Interviewer: Which surface of the bacterial endoribonuclease YbeY does this 94-residue minibinder cover?

The target sequence is: MGSRSRGNQIAVASAGVRVPLGAKLLRQIVEAVLEKERKSGAMVNLTFLSAGRMRSLHRRAFGRSSLTDVIAFSLAHGGTVVGDIYICPQVARKNAKELGVRFREEIVRLVVHGTLHVLGYDHPEGEARQRSPMWLRQERYVRSLAS

The starting binder is: MSSSKDIEVLGVLVLKVKKKNGKKYLKYVGTLQTKDGDAFPVVIEDPEPSKNVDEIPDEAILKAVKESGVLDVDISEEVAIKAIRERLREVLPQ

Co-folded model of the target and the binder:
């Protein structure tokens, strides 16, 4: 039996952290973005990490000591997208509080954000991020998927 | 897969990193997942990029396994290395 996508493979894992959405819904969110962006055959892994493991990954991959909310890696290989998305729910919870949104919505936002990065979208650093075309595209997805 | 069935490797991604002297090398990023759902990111360095994933030295994979912390939850070095190689062959056929 094939997946509901046309060959996309999406796996979800966590590192003993609480996530306010189940794995099936998380896969469906990634799938919905991939389909809307007209991608098939993609391989995407979505992993939720403790703050400690996220900080360690940030350091080992990029040499940076700071904690971050999401890290996304992508490789387009022969037209096929391979991507890994790492999210720290502890930072997402802090973000949600600061933004006045529900924790669940912020998790959806970070999943969408990471998926768009996997697809090759990018944005400026800092305050201009929220005015970027990628951010605006992200927020349209969040409005439709965060129900 | 390993005989323990206690570990699964998710994701593998290649980062191309330039050194100061202009040479390039690769990093592979993936996640070792235990059956209880714990997840240990691994970052494997390949400073002289191998022509295929089977040529990545065991020493590079072992270093990544040790740095991941997965050995602290009673996973053997051999099981982790084997799982990583199998995943690399699966997702990065060369």
């Amino acid at each position: 039996m094939g997946s509901r996508s046309r060959g996309n493979q999406i796996a979800v894992a966590s590192a003993g952290v609480r996530v306010p959405l189940g794995a099936k819904l998380l896969r469906q969110i990634v799938e919905a973005v991939l389909e809307k962006e007209r991608k098939s055959g993609a391989m995407v892994n979505l992993t939720f990490l403790s703050a400690g493991r996220m900080r360690s990954l940030h350091r080992r991959a990029f040499g940076r000591s700071s904690l971050t909310d999401v890290i996304a890696f992508s490789l387009a290989h022969g037209g096929t997208v391979v991507g890994d998305i790492y999210i720290c729910p502890q930072v997402a919870r802090k973000n949600a509080k600061e933004l006045g949104v529900r924790f669940r919505e912020e998790i959806v936002r970070l999943v969408v954000h990471g998926t768009l990065h996997v697809l090759g979208y990018d944005h400026p650093e800092g305050e201009a991020r929220q005015r970027s075309p990628m951010w605006l595209r992200q927020e349209r997805y969040v409005r439709s998927l965060a129900s | 897969m390993s005989s323990s069935k206690d570990i699964e490797v998710l994701g593998v991604l290649v980062l191309k990193v330039k050194k100061k002297n202009g040479k390039k090398y690769l990093k592979y990023v993936g996640t070792l997942q235990t059956k209880d759902g714990d997840a240990f990111p691994v970052v494997i360095e390949d400073p002289e990029p191998s022509k295929n994933v089977d040529e990545i030295p065991d020493e590079a994979i072992l270093k990544a396994v040790k740095e991941s912390g997965v050995l602290d939850v009673d996973i053997s070095e051999e099981v982790a290395i084997k799982a990583i190689r199998e995943r690399l062959r699966e997702v990065l056929p060369q």

Designer: It covers the face of a sheet and a neighboring helix. Binder L13, L15, V29, T31 and P41 lie across a patch that includes target F73, D84 and Y86, while the binder's fourth strand runs past R53 and R60 on the target helix. Every structure and binding outcome here comes from computational prediction, not measurement.

Interviewer: What does V91->R do in the binder's second helix?

Designer: Computed binding holds about level. Arginine rests against target M43, which valine only grazes, but the closer contact brings no clear benefit. The starting design remains the running best.

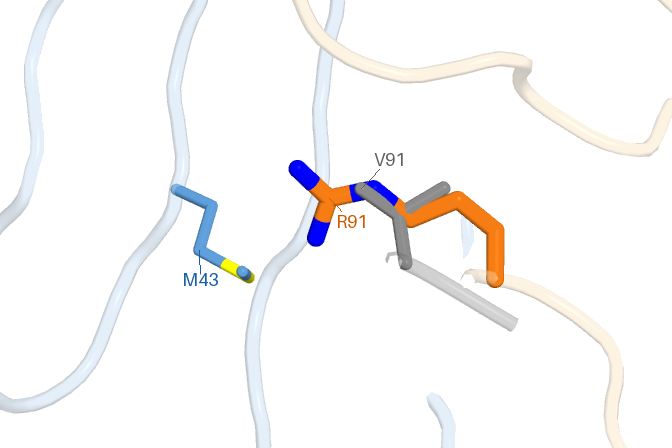
V91->R beside target M43, with the old side chain gray, the new one orange and target residues blue. The close-ups each come from a single predicted structure, whose polar contacts are dashed; the description keeps to bonds found in a majority of the models.

Interviewer: And V43->Y with S68->Y?

Designer: Computed binding drops sharply. Originally V43, in the fourth strand, leans on target R60, and S68, in the first helix, just reaches it. The mutant has no reliable placement. Crowding is plausible, though either tyrosine could be responsible.

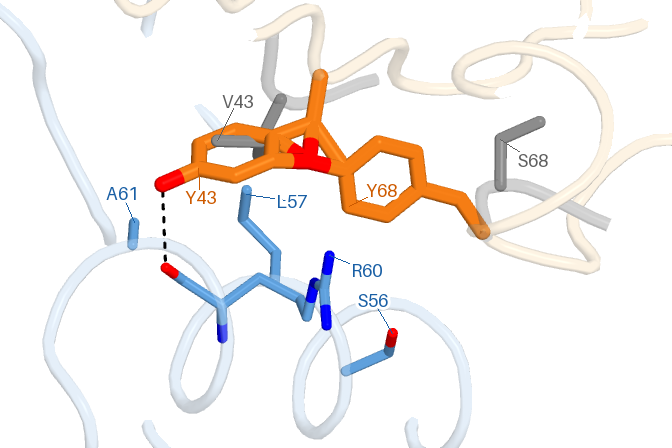
V43->Y and S68->Y with target S56, L57, R60 and A61.

Interviewer: How about L10->S with P41->L?

Designer: That pair badly underperforms in silico. L10, in the first strand, only skims the target, whereas P41 nestles against target L49, L57 and Y86 and makes a backbone hydrogen bond to R60. Losing proline's fit seems the likelier cause, but the mutant's position is too uncertain to tell.

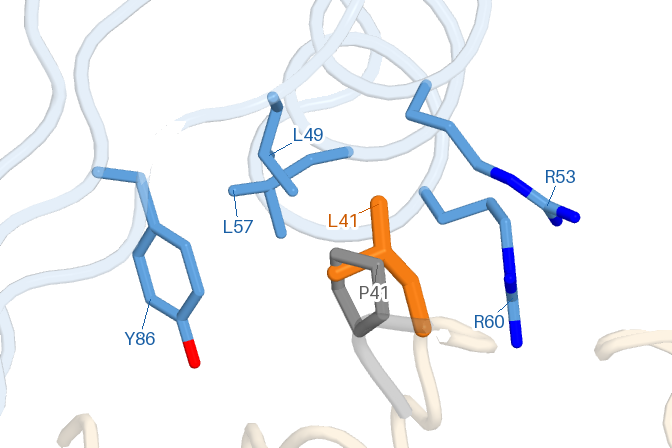
P41->L among target L49, R53, L57, R60 and Y86.

Interviewer: What comes of L15->Y with D38->H?

Designer: Computed binding hardly moves, so neither is kept. In the second strand, tyrosine retains leucine's contact with target F73 and adds a hydrogen bond to the A61 backbone. In the fourth, histidine trades a salt bridge with target R53 for contact with A15. Gain and loss may cancel.

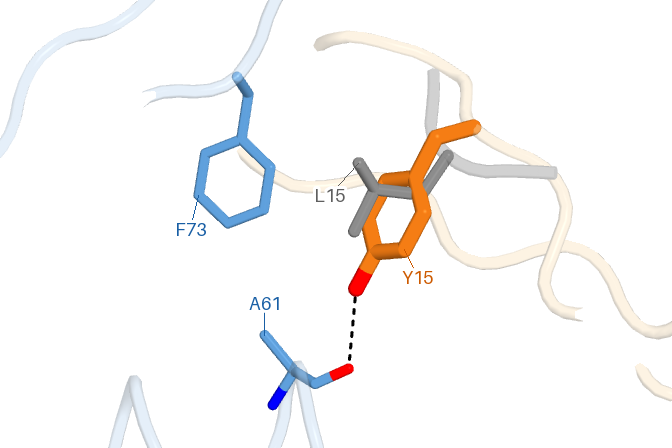
L15->Y with target A61 and F73.

Interviewer: And D38->N with S68->F?

Designer: Computed binding goes down. Phenylalanine settles against target S56, L57 and R60, and binder E45 and E67 gain salt bridges. However, neutral asparagine gives up the bridge to target R53, binder P41 loses its backbone bond, and binder L13 leaves target V82. Those losses may outweigh the additions.

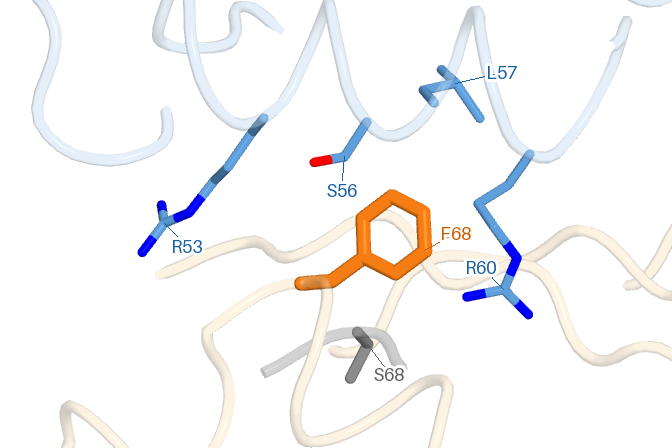
S68->F with target R53, S56, L57 and R60.

Interviewer: What about K27->R in the third strand?

Designer: It underperforms in silico. Lysine hydrogen-bonds to the backbone of target R60 and A61, while arginine bonds only to A61. The charge is unchanged, so lysine's compact tip probably fits this helix end better.

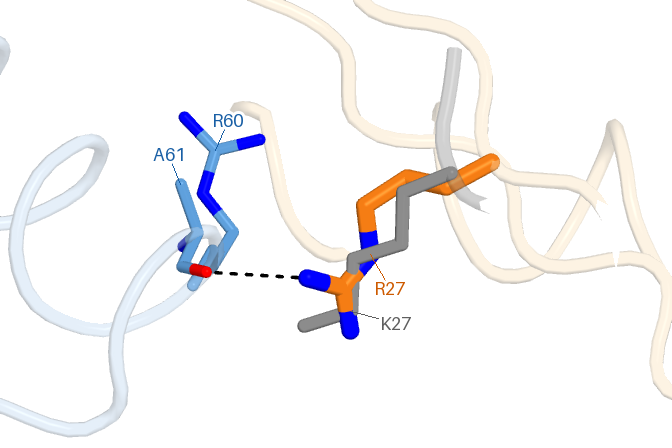
K27->R beside target R60 and A61.

Interviewer: How does V43->Q fare?

Designer: Computed binding falls steeply. Valine sits against target R60, but with glutamine no dependable binding arrangement emerges. A short, branched, nonpolar side chain may suit both the strand and the arginine's hydrocarbon stem, which would also fit the earlier tyrosine mutant.

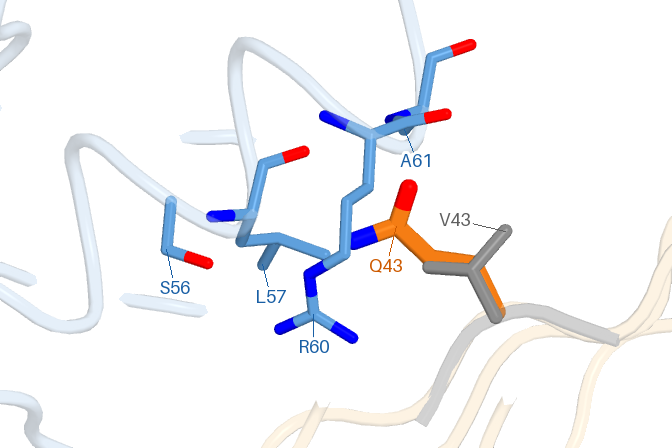
V43->Q laid onto the earlier design's pose, with target S56, L57, R60 and A61.

Interviewer: And A39->M, on that same strand?

Designer: This mutant falls far behind in silico. Alanine tucks against target A15, with a backbone hydrogen bond to R53. Methionine leaves the docking uncertain, perhaps because its length prevents so close an approach.

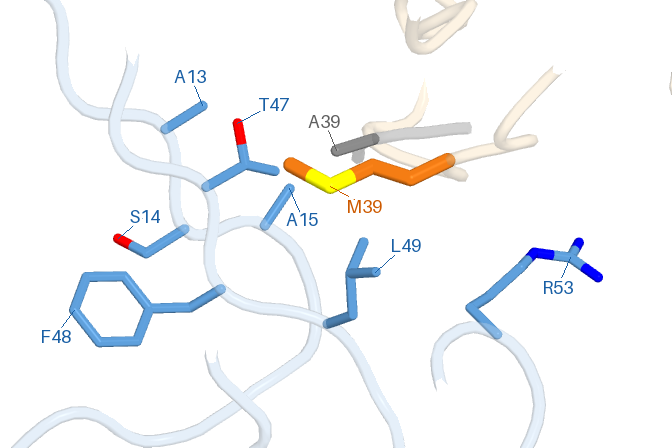
A39->M near target A13, A15, T47, L49 and R53.

Interviewer: What happens with P41->D?

Designer: Computed binding goes far down, and the binder has no trustworthy position. Aspartate would put a charge where proline meets target L49, L57 and Y86. Since the mutant carrying nonpolar leucine also suffers, proline's shape may matter too.

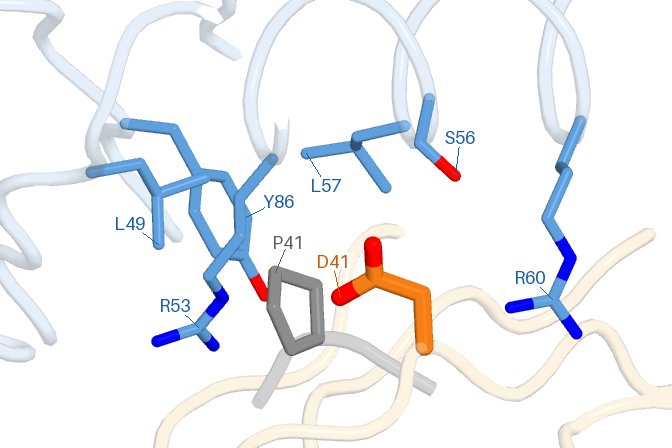
P41->D with target L49, L57, R60 and Y86.

Interviewer: What about L10->S with L13->Y?

Designer: Computed binding goes up, making this the running best. In the second strand, tyrosine loses leucine's contact with target V82 but keeps F73, S74, L75, G83 and D84, and adds hydrogen bonds to D84's side chain and backbone. A ring with a hydroxyl seems suited to this mix of oily and polar surface. Serine only brushes target N45 and D84, though this pair alone cannot divide the credit.

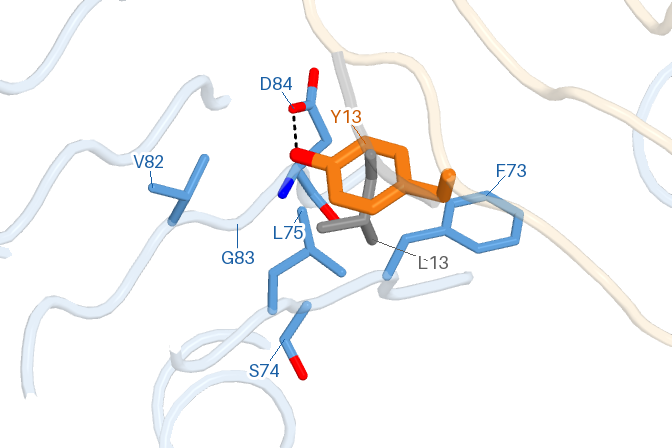
L13->Y with target F73, S74, L75, V82, G83 and D84.

Interviewer: How do A64->W and E67->W do in the first helix?

Designer: They underperform heavily in silico. In the running best, E67 lies against target R60 and A64 just reaches it. The mutant cannot be placed with confidence, possibly owing to added bulk, the lost negative charge, or both.

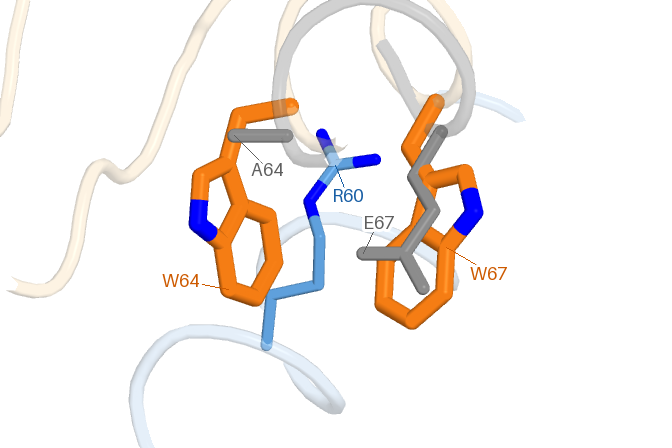
A64->W and E67->W beside target R60.

Interviewer: And F40->V with E67->K?

Designer: Computed binding plunges, with no convincing complex. F40 normally lies along target R53, and E67 along R60. Valine offers less surface and lysine could repel arginine, but their effects cannot be separated.

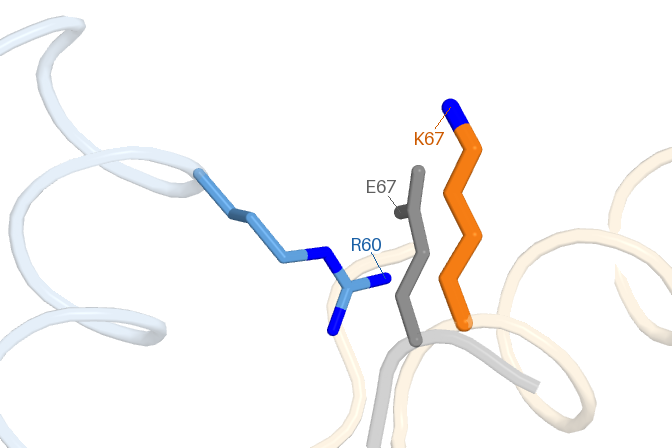
E67->K beside target R60.

Interviewer: What does Q33->Y do in the third strand?

Designer: It outperforms the running best in silico and is carried forward. Glutamine has no lasting contact in that design, while tyrosine lies against target A13 and T47 and hydrogen-bonds to T47 and D84. Its rigid ring probably helps hold the hydroxyl in place. Binder S10 also gains a hydrogen bond to D84, and binder T31 replaces P41 in packing against target Y86.

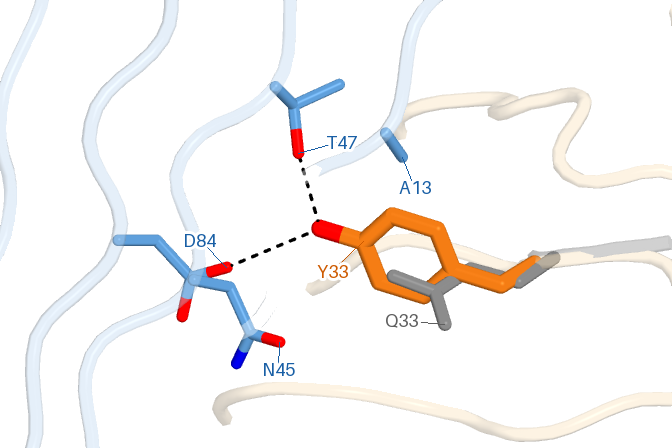
Q33->Y with target A13, N45, T47 and D84.

Interviewer: How about E67->D?

Designer: Computed binding is essentially unchanged, and glutamate stays. The shorter aspartate loses the salt bridge to target R60, only grazing it and S56, so that bridge appears dispensable.

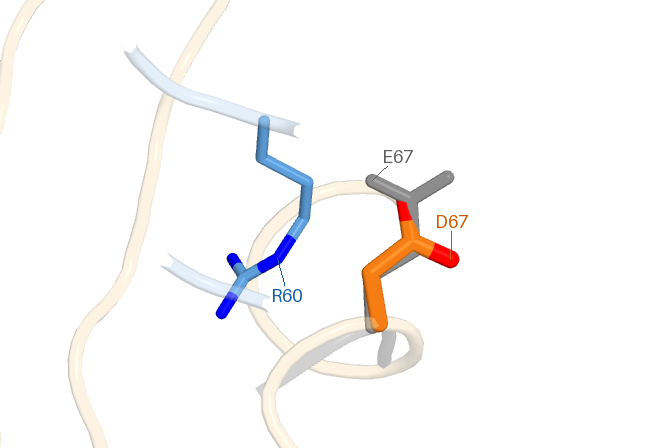
E67->D beside target R60.

Interviewer: And Y13->L?

Designer: Computed binding goes down by a wide margin. Tyrosine's packing and hydrogen bonds to target D84 vanish, as does binder S10's bond to it. Leucine holds no steady contact here, although it does in the starting design. This isolates tyrosine's importance alongside S10 and Y33, and suggests they work as a network.

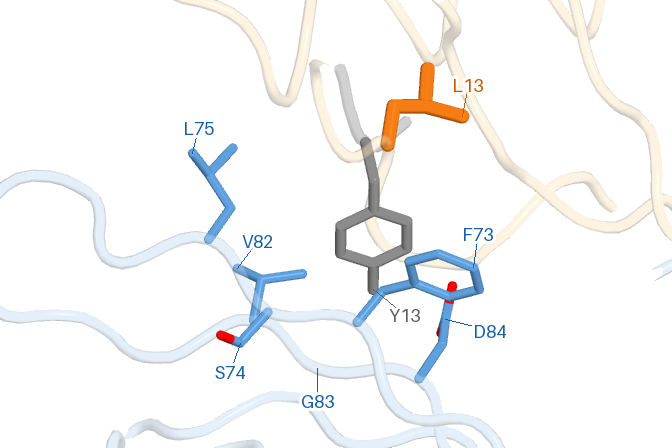
Y13->L with target F73, S74, L75, V82, G83 and D84.

Interviewer: What about G30->Y in the third strand?

Designer: The mutant strongly underperforms in silico. Either residue only skims target Y86, so direct contacts explain little. Binder Y13 gains contacts, but S10 loses its bond to target D84 and T31 its packing on Y86. The added ring may distort the binder's sheet.

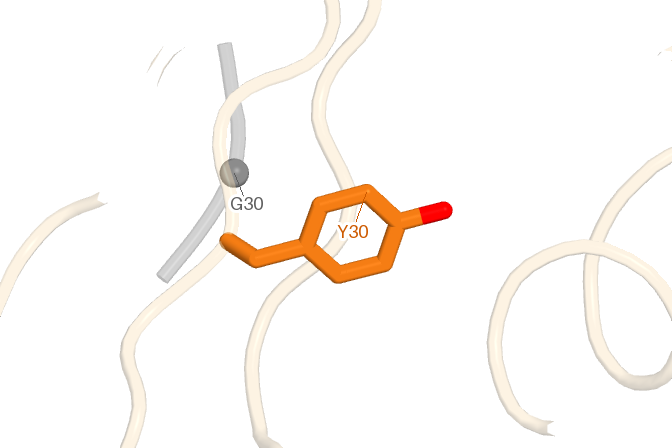
G30->Y, with no target residue near enough to draw.

Interviewer: How does F40->R with E67->D turn out?

Designer: Computed binding declines. Arginine still lies against target R53 but brings like charges together. Aspartate touches target R60 without the salt bridge, and binder Y33 loses its packing on T47. Because E67->D alone changes little, repulsion at binder position 40 is the likelier cause.

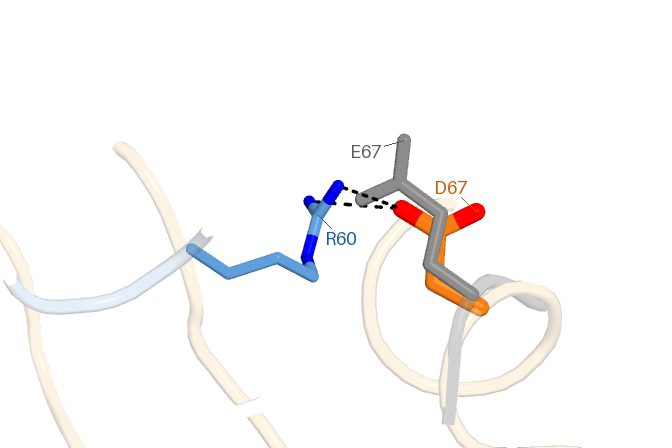
E67->D with target R60.

Interviewer: And V12->I, in a binder loop?

Designer: It roughly ties in silico, so valine stays. Both residues make only glancing contact with target L75. At target R60, binder P41 gains a backbone hydrogen bond while E67 loses its salt bridge.

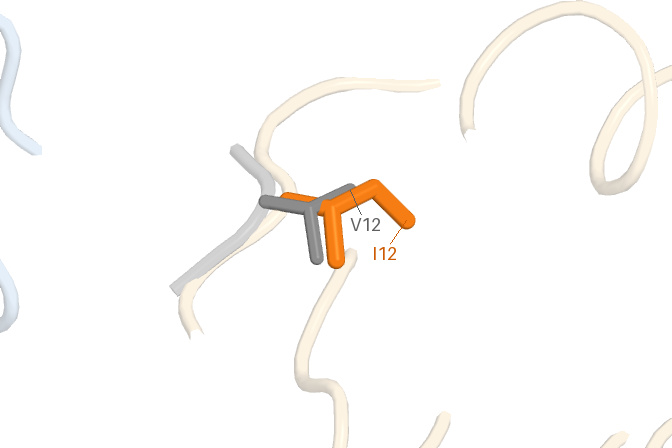
V12->I, with no target residue near enough to draw.

Interviewer: Which design is best overall?

Designer: The one carrying L10->S, L13->Y and Q33->Y. It far outperforms the start in silico, and its interface is predicted with confidence.

Its sequence is: MSSSKDIEVSGVYVLKVKKKNGKKYLKYVGTLYTKDGDAFPVVIEDPEPSKNVDEIPDEAILKAVKESGVLDVDISEEVAIKAIRERLREVLPQ

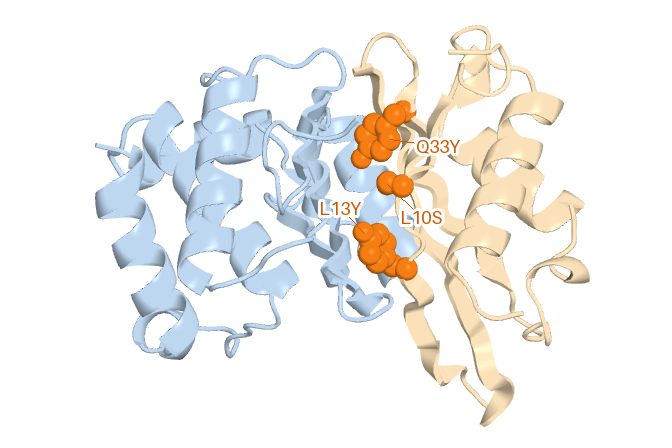
The final complex, with the target pale blue, the binder pale orange and side chains that differ from the start as orange spheres.

Interviewer: What does this target want from a binder?

Designer: The predictions favor tyrosines at binder positions 13 and 33, which pack against the target sheet and join S10 in hydrogen-bonding to target D84. Nearby, nonpolar binder L15 and V29 cover target F73, and binder T31 offers a hydroxyl to Y86.

Along the target helix, they favor keeping the binder's compact A39, P41 and V43, with lysine at 27 to reach the backbone. Target R53 pairs with the binder's acidic D38 and aromatic F40. Target R60 meets binder E45 and E67, though aspartate serves about as well at 67.

They disfavor bulk at binder positions 30 and 39, longer or charged replacements at 41 and 43, and probably new positive charges facing the target's arginines. Extra contact alone, as at position 91, need not raise computed binding.